Target, the CRISPR system Cms protein Csm2 from Bacteroidota: MEDLDKIHPEQLIKAAEDKGKALSKNLKTNQVRNFFSAVLSIKNKVELMGNDFKFNEIETELILLKPKLAYAAGRQTSVRPFKEFVDEALEALIKAKDKKKALENFFSLVESFVAYHKYHGGN

Starting binder, a 68-residue minibinder: STLEERIESSRPSIDFTADHLGDLNKMYDKAVKNGDSDETIDDISANIENTARAKRYATMAYKKLRAL

Modelled complex:
Amino acid sequence: MEDLDKIHPEQLIKAAEDKGKALSKNLKTNQVRNFFSAVLSIKNKVELMGNDFKFNEIETELILLKPKLAYAAGRQTSVRPFKEFVDEALEALIKAKDKKKALENFFSLVESFVAYHKYHGGN
Amino acid sequence: STLEERIESSRPSIDFTADHLGDLNKMYDKAVKNGDSDETIDDISANIENTARAKRYATMAYKKLRAL
Repeated sequence: MEDLDKIHPEQLIKAAEDKGKALSKNLKTNQVRNFFSAVLSIKNKVELMGNDFKFNEIETELILLKPKLAYAAGRQTSVRPFKEFVDEALEALIKAKDKKKALENFFSLVESFVAYHKYHGGN
Repeated sequence: STLEERIESSRPSIDFTADHLGDLNKMYDKAVKNGDSDETIDDISANIENTARAKRYATMAYKKLRAL
């Protein structure tokens, strides 16, 4: 994954669409929606912080997305490519200099993935 | 982002989590009726709890923004 805080919007949307399409057949919609709910919890917690945003207050919740997907992939092997996609994005987020921008792009990436996964016929 | 954009972001989160929670509740009932394993039922339950919490955060964010 490119630097998540510096990725161009067109590149971000293309990555989300390509992965959403690639995973639309085998990755079930329910698994995507379970994960997206966890992401929305973090996103709305960030909104509640407003100007008091501190990355370290949601960093643990972000990192805990990794074992959540690992458990899901253990139960359904079709989740594994999605786990790998998200792990790469989370590693890029943790390494980014501009944590706020990288986090915003992470939310956009996941939101776009969910939309394109559904668009391309996700079950 | 503008206040209007922030409000619009919270509303779709409420709608998404409410819809998904409804689907998870149906999945739970079906799993129990079908005699699915405890592991399967517990997994659905955990996702119900996570989704309910996500909906609560979305609702709290929406209420905070509307109070501004």

The site was a helical surface of Csm2, with basic residues (Arg33, Lys43, Lys68, Arg75), polar ones (Asn34, Ser37, Ser41, Asn44), hydrophobic ones (Phe36, Leu40, Leu48) and the acidic Glu47. The binder laid two helices against it. Nothing here was made or assayed, and all structures and outcomes were computed. Each mutant was compared with the parent, the best design up to that point.

The first mutant was R6A/T17D. Binder Arg6 formed a salt bridge with target Glu47, while Thr17 grazed target Ser37 and Leu40. Predicted affinity fell sharply, and the mutant could not be placed reliably. Losing the bridge or putting a charge beside a leucine could each have been responsible.

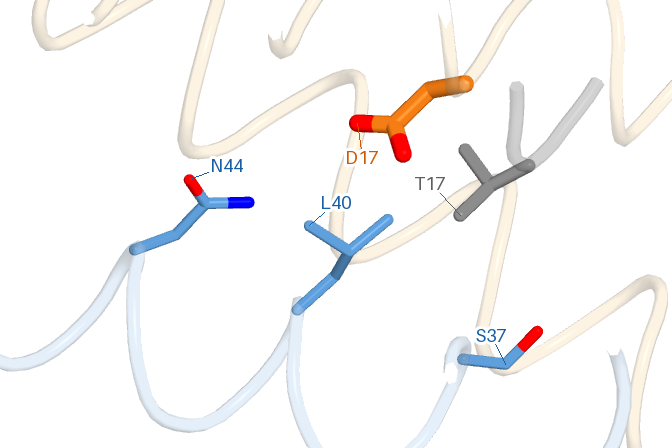
T17D near target Ser37, Leu40 and Asn44, with the old side chain gray, the new one orange and the target's residues blue. In every panel, a dashed line is a polar contact in that particular model; the text counts only contacts that most of the models share.

In H20A/A58I, the binder's histidine had packed against target Arg33 and Asn34, hydrogen bonding to the latter, and its alanine had only brushed target Asn44. The mutant scored far below the parent, with no dependable binding mode. Alanine cannot reproduce the ring's contacts, though the bulkier isoleucine may also have interfered.

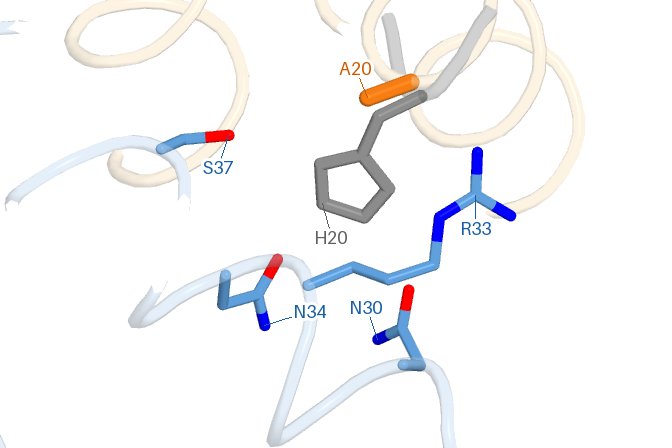
H20A, overlaid on the parent's pose, by target Arg33 and Asn34.

F16T/L24V changed binder Phe16, which rested on target Arg33, Phe36 and Leu40, and Leu24, which skimmed target Asn30 and Asn34. Modelled affinity dropped steeply, leaving the pose uncertain. Threonine is probably too small and polar to cover the patch beneath the ring.

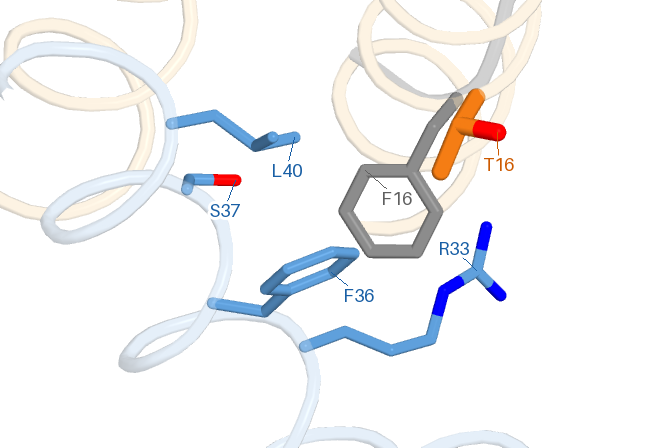
F16T, overlaid on the parent's pose, by target Arg33, Phe36 and Leu40.

S1K/Y57L replaced binder Ser1, which had no stable contact, and Tyr57, which lay against target Ser41 and Leu48. Predicted affinity rose, and this mutant became the parent. Lys1 stayed free, while Leu57 packed against target Ser41 and Lys45. Binder Arg53 gained a salt bridge to target Glu61, although it also approached the like-charged Lys45. A smaller residue at 57 may have let the helix settle, but neither substitution was tried alone.

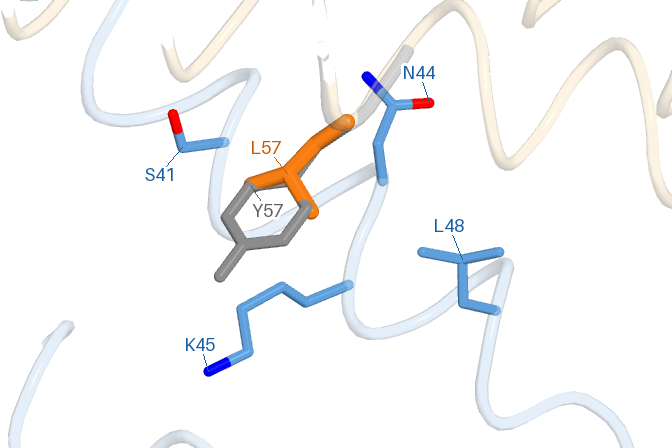
Y57L among target Ser41, Asn44, Lys45 and Leu48.

Next came D29Y/N50E. Binder Asp29 had no lasting contact, and Asn50 lay just within reach of target Ser41 and Lys68. The mutant scored level with the parent. Tyr29 found no partner, whereas Glu50 packed against target Ala38 and Lys68 and formed a salt bridge with the lysine.

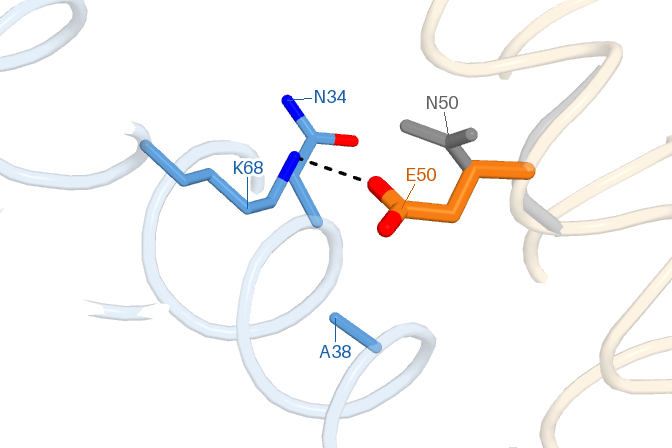
N50E near target Asn34, Ala38 and Lys68.

N50E was then tried alone, replacing the same loosely engaged asparagine. Predicted affinity held steady. Glu50 again touched target Ala38 and paired with Lys68, so the bridge perhaps only repaid the cost of taking both charges away from water.

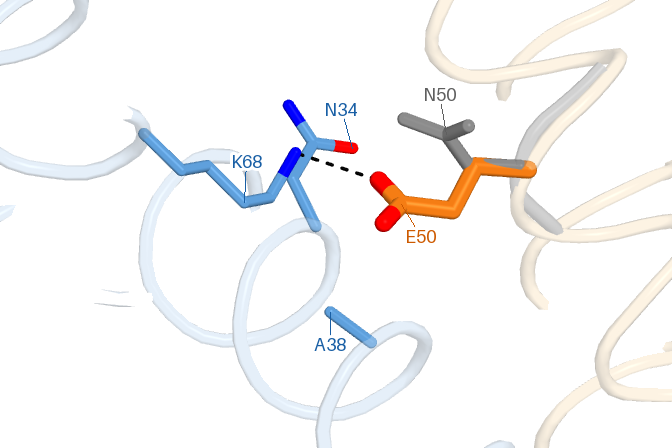
N50E beside target Ala38 and Lys68.

H20D put an acid in place of the binder histidine that engaged target Arg33 and Asn34. This mutant scored far below the parent and had no trustworthy pose. As a single substitution, it showed that His20 mattered in the models. Evidently an opposite charge near the arginine could not replace the ring's packing and hydrogen bonds.

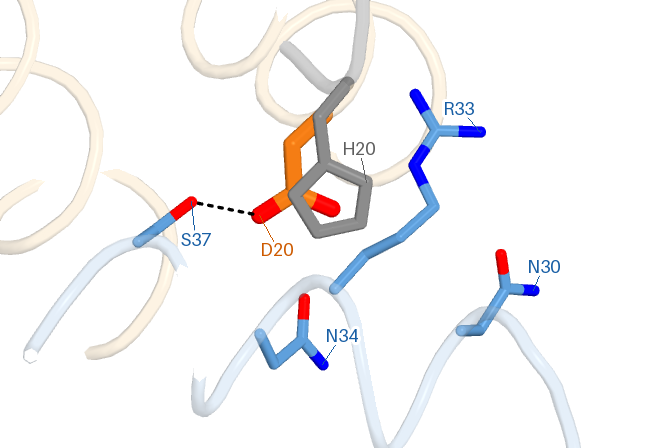
H20D by target Asn30, Arg33, Asn34 and Ser37.

P12R altered a proline in the binder's first helix that made no steady contact with Csm2. Predicted affinity rose, and the substitution was carried forward. Arg12 made no steady contact either, but binder Ser10 gained a hydrogen bond to target Asn44, and the Ala54 backbone gained one to target Ser41. Binder Leu57 left target Lys45, and Lys1 approached the like-charged target Lys43. Proline disrupts helical hydrogen bonding, so its removal may have improved how the helix sat.

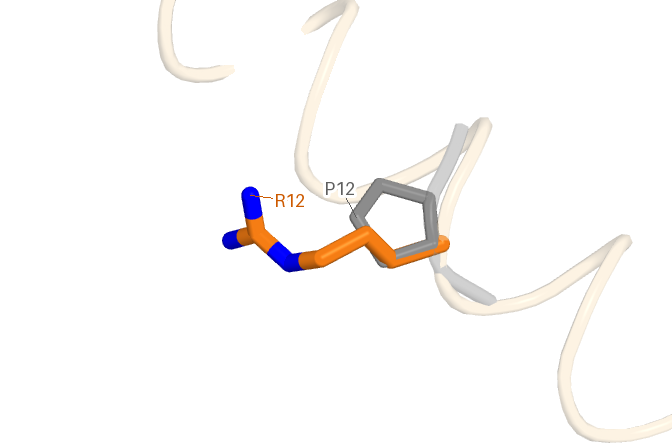
P12R, with no target residue near enough to draw.

L57N made a polar residue of the binder leucine that touched target Ser41. Computed affinity was essentially unchanged. Asn57 hydrogen bonded to that serine's side chain and backbone, and binder Ala58 met target Asn44, but Ala54 lost its backbone bond. Gains and losses apparently cancelled.

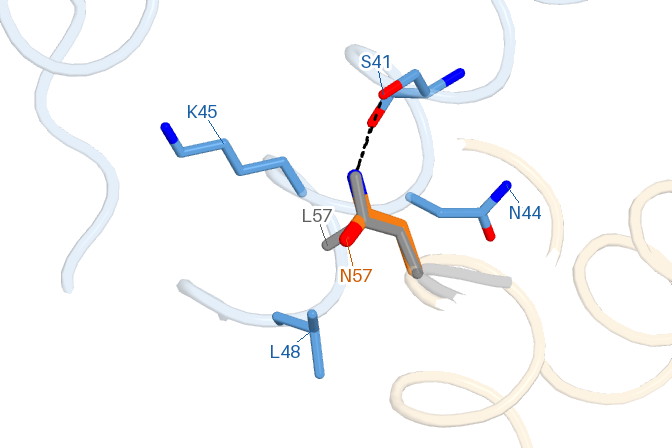
L57N near target Ser41, Asn44, Lys45 and Leu48.

E39M/A61E involved both ends of the second helix. Binder Glu39 hydrogen bonded to target Tyr71 and paired with Arg75, while Ala61 nestled against target Asn44, Glu47 and Leu48. Predicted affinity fell a long way. Neither new residue held a contact, and binder Ser9, Ser10 and Ser13 lost their hydrogen bonds. A glutamate crowded against target Glu47 could explain this, as could the missing salt bridge.

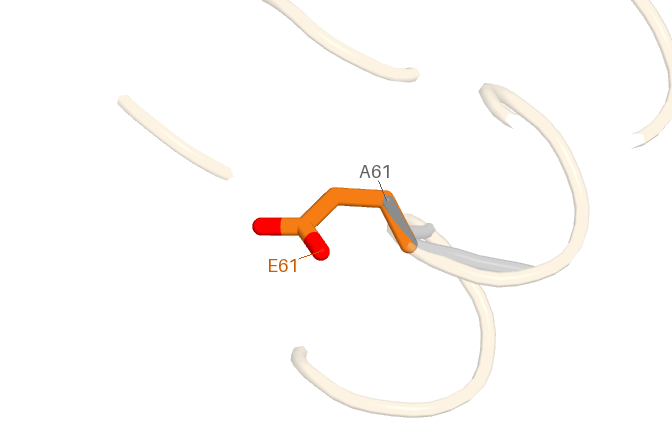
A61E, with the parent overlaid on the mutant's pose and no target residue near enough to draw.

D43I removed a binder aspartate that formed a salt bridge with target Arg75. The mutant scored about the same as the parent. Ile43 packed against target Tyr71 and Arg75, while binder Thr40 lost its hydrogen bond to the arginine. Nonpolar contact seemed an adequate trade here.

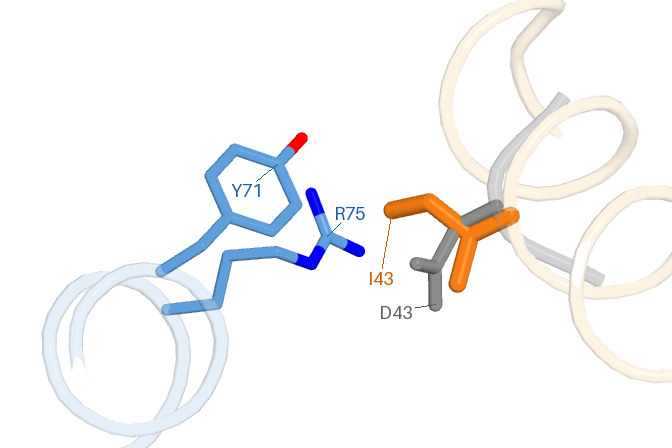
D43I beside target Tyr71 and Arg75.

In A54M/K64M, binder Ala54 had sat against target Ser37 and Ser41, and Lys64 had packed on target Leu48 and hydrogen bonded to its backbone. Expected affinity plunged, and no convincing complex emerged. Methionine may have been too large at 54, and it could not supply the lysine's hydrogen bond at 64.

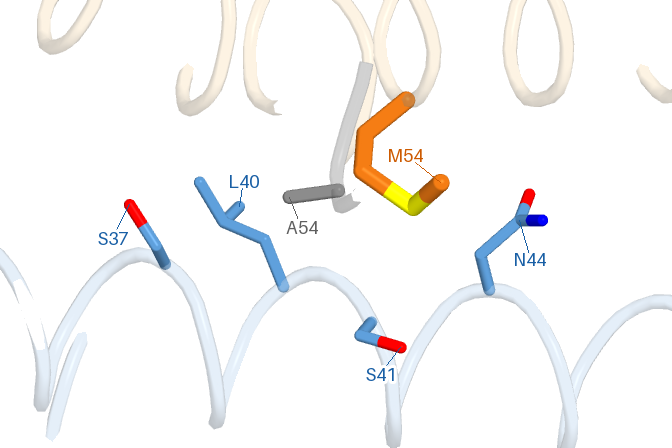
A54M among target Ser37, Leu40, Ser41 and Asn44.

L24V, by itself, shortened the binder leucine at the edge of target Asn30 and Asn34. Predicted affinity hardly moved. Val24 kept the same faint contacts, although binder Thr51 let go of target Ser37. This tolerance pointed to F16T as the likelier cause of the earlier F16T/L24V loss.

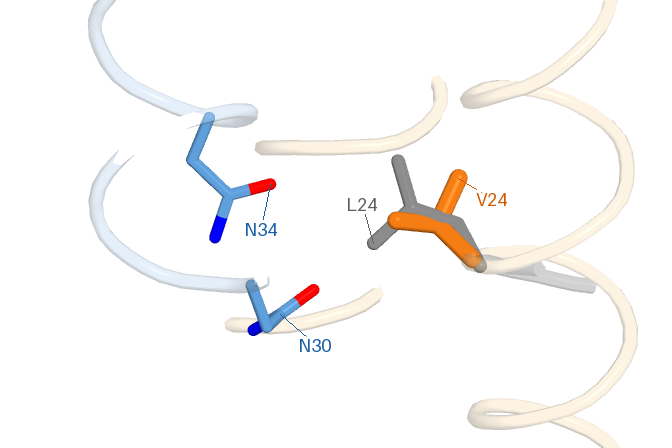
L24V near target Asn30 and Asn34.

K1A/D43E changed binder Lys1, near the like-charged target Lys43, and Asp43, paired with target Arg75. The mutant scored on a par with the parent. Ala1 touched nothing, and Glu43 kept the bridge while reaching target Tyr71. The lysine therefore looked dispensable, hinting that Y57L had driven the S1K/Y57L gain.

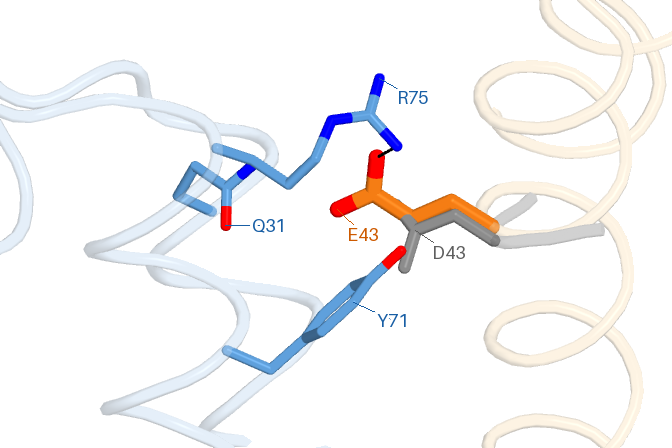
D43E near target Gln31, Tyr71 and Arg75.

S13A/A67S exchanged binder Ser13, which touched target Leu40 and hydrogen bonded to Asn44, along with the uninvolved Ala67. Modelled affinity stayed where it was. Ala13 kept the leucine contact and Ser67 made none, suggesting that the lost hydrogen bond contributed little.

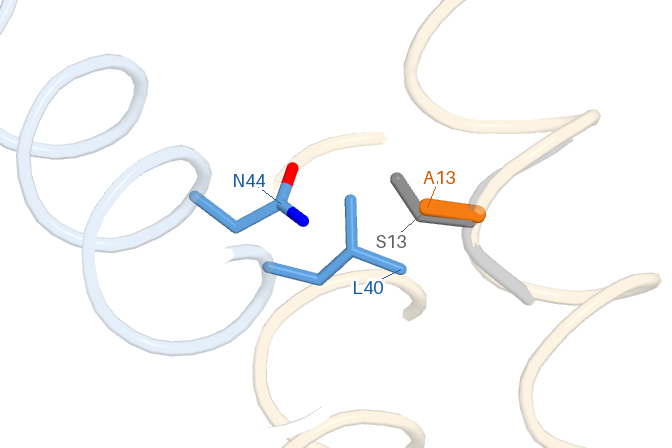
S13A beside target Leu40 and Asn44.

R6K/L24Y revisited binder Arg6, bridged to target Glu47, and Leu24, in light contact with target Asn30 and Asn34. The mutant scored far below the parent. Lys6 scarcely reached the glutamate. Tyr24 packed against target Asn34 and hydrogen bonded to it, but binder Met27 lost target Asn30, and binder Thr40 and Asp43 loosened on target Arg75. The shorter lysine, the bulkier tyrosine or both may have unseated the binder.

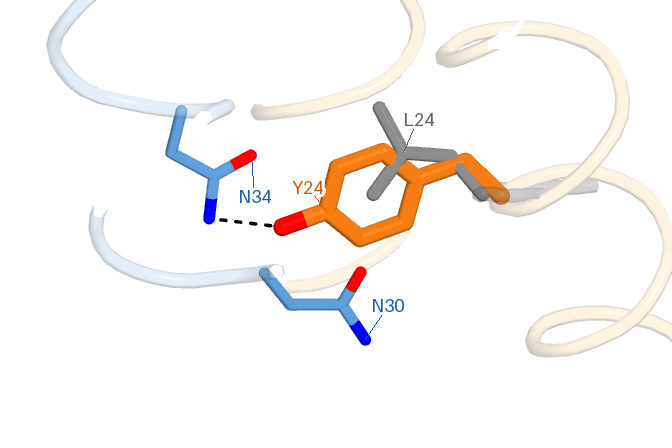
L24Y near target Asn30 and Asn34.

S13L/H20A replaced the binder serine facing target Leu40 and Asn44 and the histidine bonded to target Arg33 and Asn34. Predicted affinity collapsed, with no reliable pose. This matched the other mutants lacking His20, so the effect of Leu13 remained unknown.

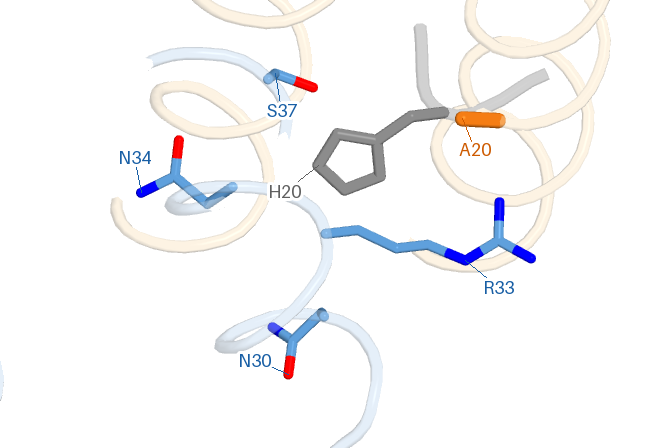
H20A by target Asn30, Arg33, Asn34 and Ser37.

S10T/N50E changed binder Ser10, hydrogen bonded to target Asn44, and Asn50, on the fringe of target Ser41 and Lys68. There was no real change in predicted affinity. Thr10 only brushed target Asn44 and Glu47. Glu50 again paired with target Lys68, while binder Asp23 lost its bridge to target Arg33. These polar contacts may have been small or offsetting contributions.

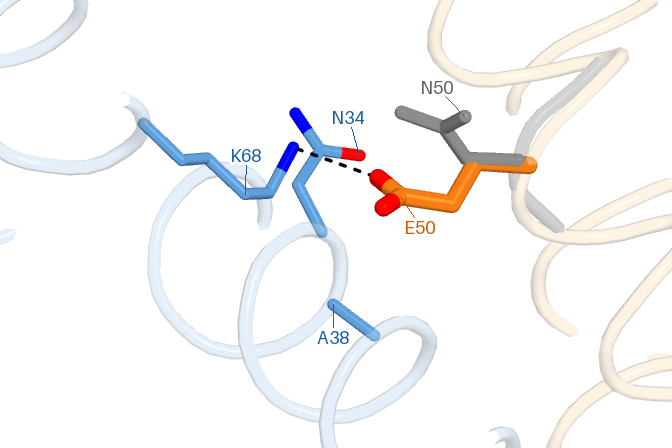
N50E with target Asn34, Ala38 and Lys68.

E39K/K64Y altered binder Glu39, which held target Tyr71 and Arg75, and Lys64, which bonded to the backbone of target Leu48. Predicted affinity fell heavily. Lys39 made no stable contact, and Tyr64 kept the packing without the hydrogen bond. Binder Ser13 gained a bond to target Lys43, but His20 lost one to the target Asn34 backbone and Thr40 lost its bond to target Arg75. Charge reversal beside the arginine was a plausible cause, though it was not isolated.

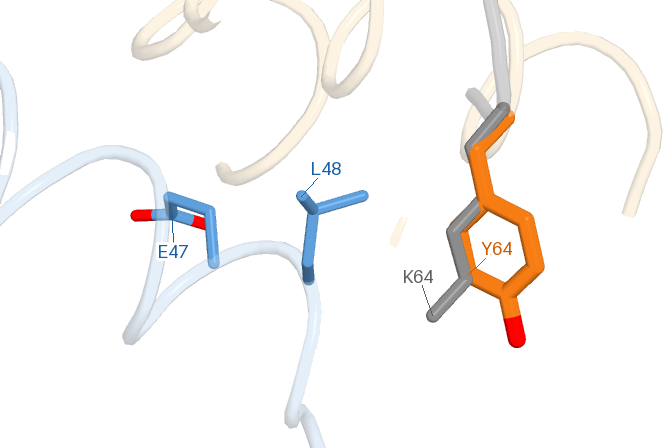
K64Y near target Glu47 and Leu48.

The best design overall was S1K/P12R/Y57L, which scored far above the starting binder and had a confidently predicted interface: KTLEERIESSRRSIDFTADHLGDLNKMYDKAVKNGDSDETIDDISANIENTARAKRLATMAYKKLRAL

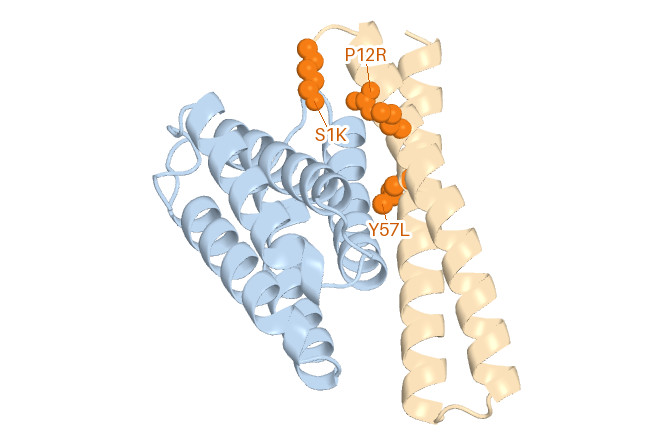
The final complex, with Csm2 pale blue, the binder pale orange and the side chains that differ from the start as orange spheres.

The predictions favored a binder with histidine at 20, packing and hydrogen bonding against target Arg33 and Asn34. With less certainty, since these were changed only in pairs, they favored an aromatic ring at 16 over target Phe36 and Leu40, arginine at 6 for target Glu47, glutamate at 39 for target Tyr71 and Arg75, and lysine at 64 for the target Leu48 backbone. The same caveat applied to keeping small alanines at 54 and 61.

Position 57 accepted leucine or asparagine against target Ser41, and arginine was preferred to proline at 12. Position 43 took either an acid or isoleucine, 13 took serine or alanine, and an added salt bridge from 50 brought no predicted benefit. The models argued against replacing His20 and, more tentatively, against bulk at 24, 54 or 58, an acid at 17 or 61, and a positive charge at 39.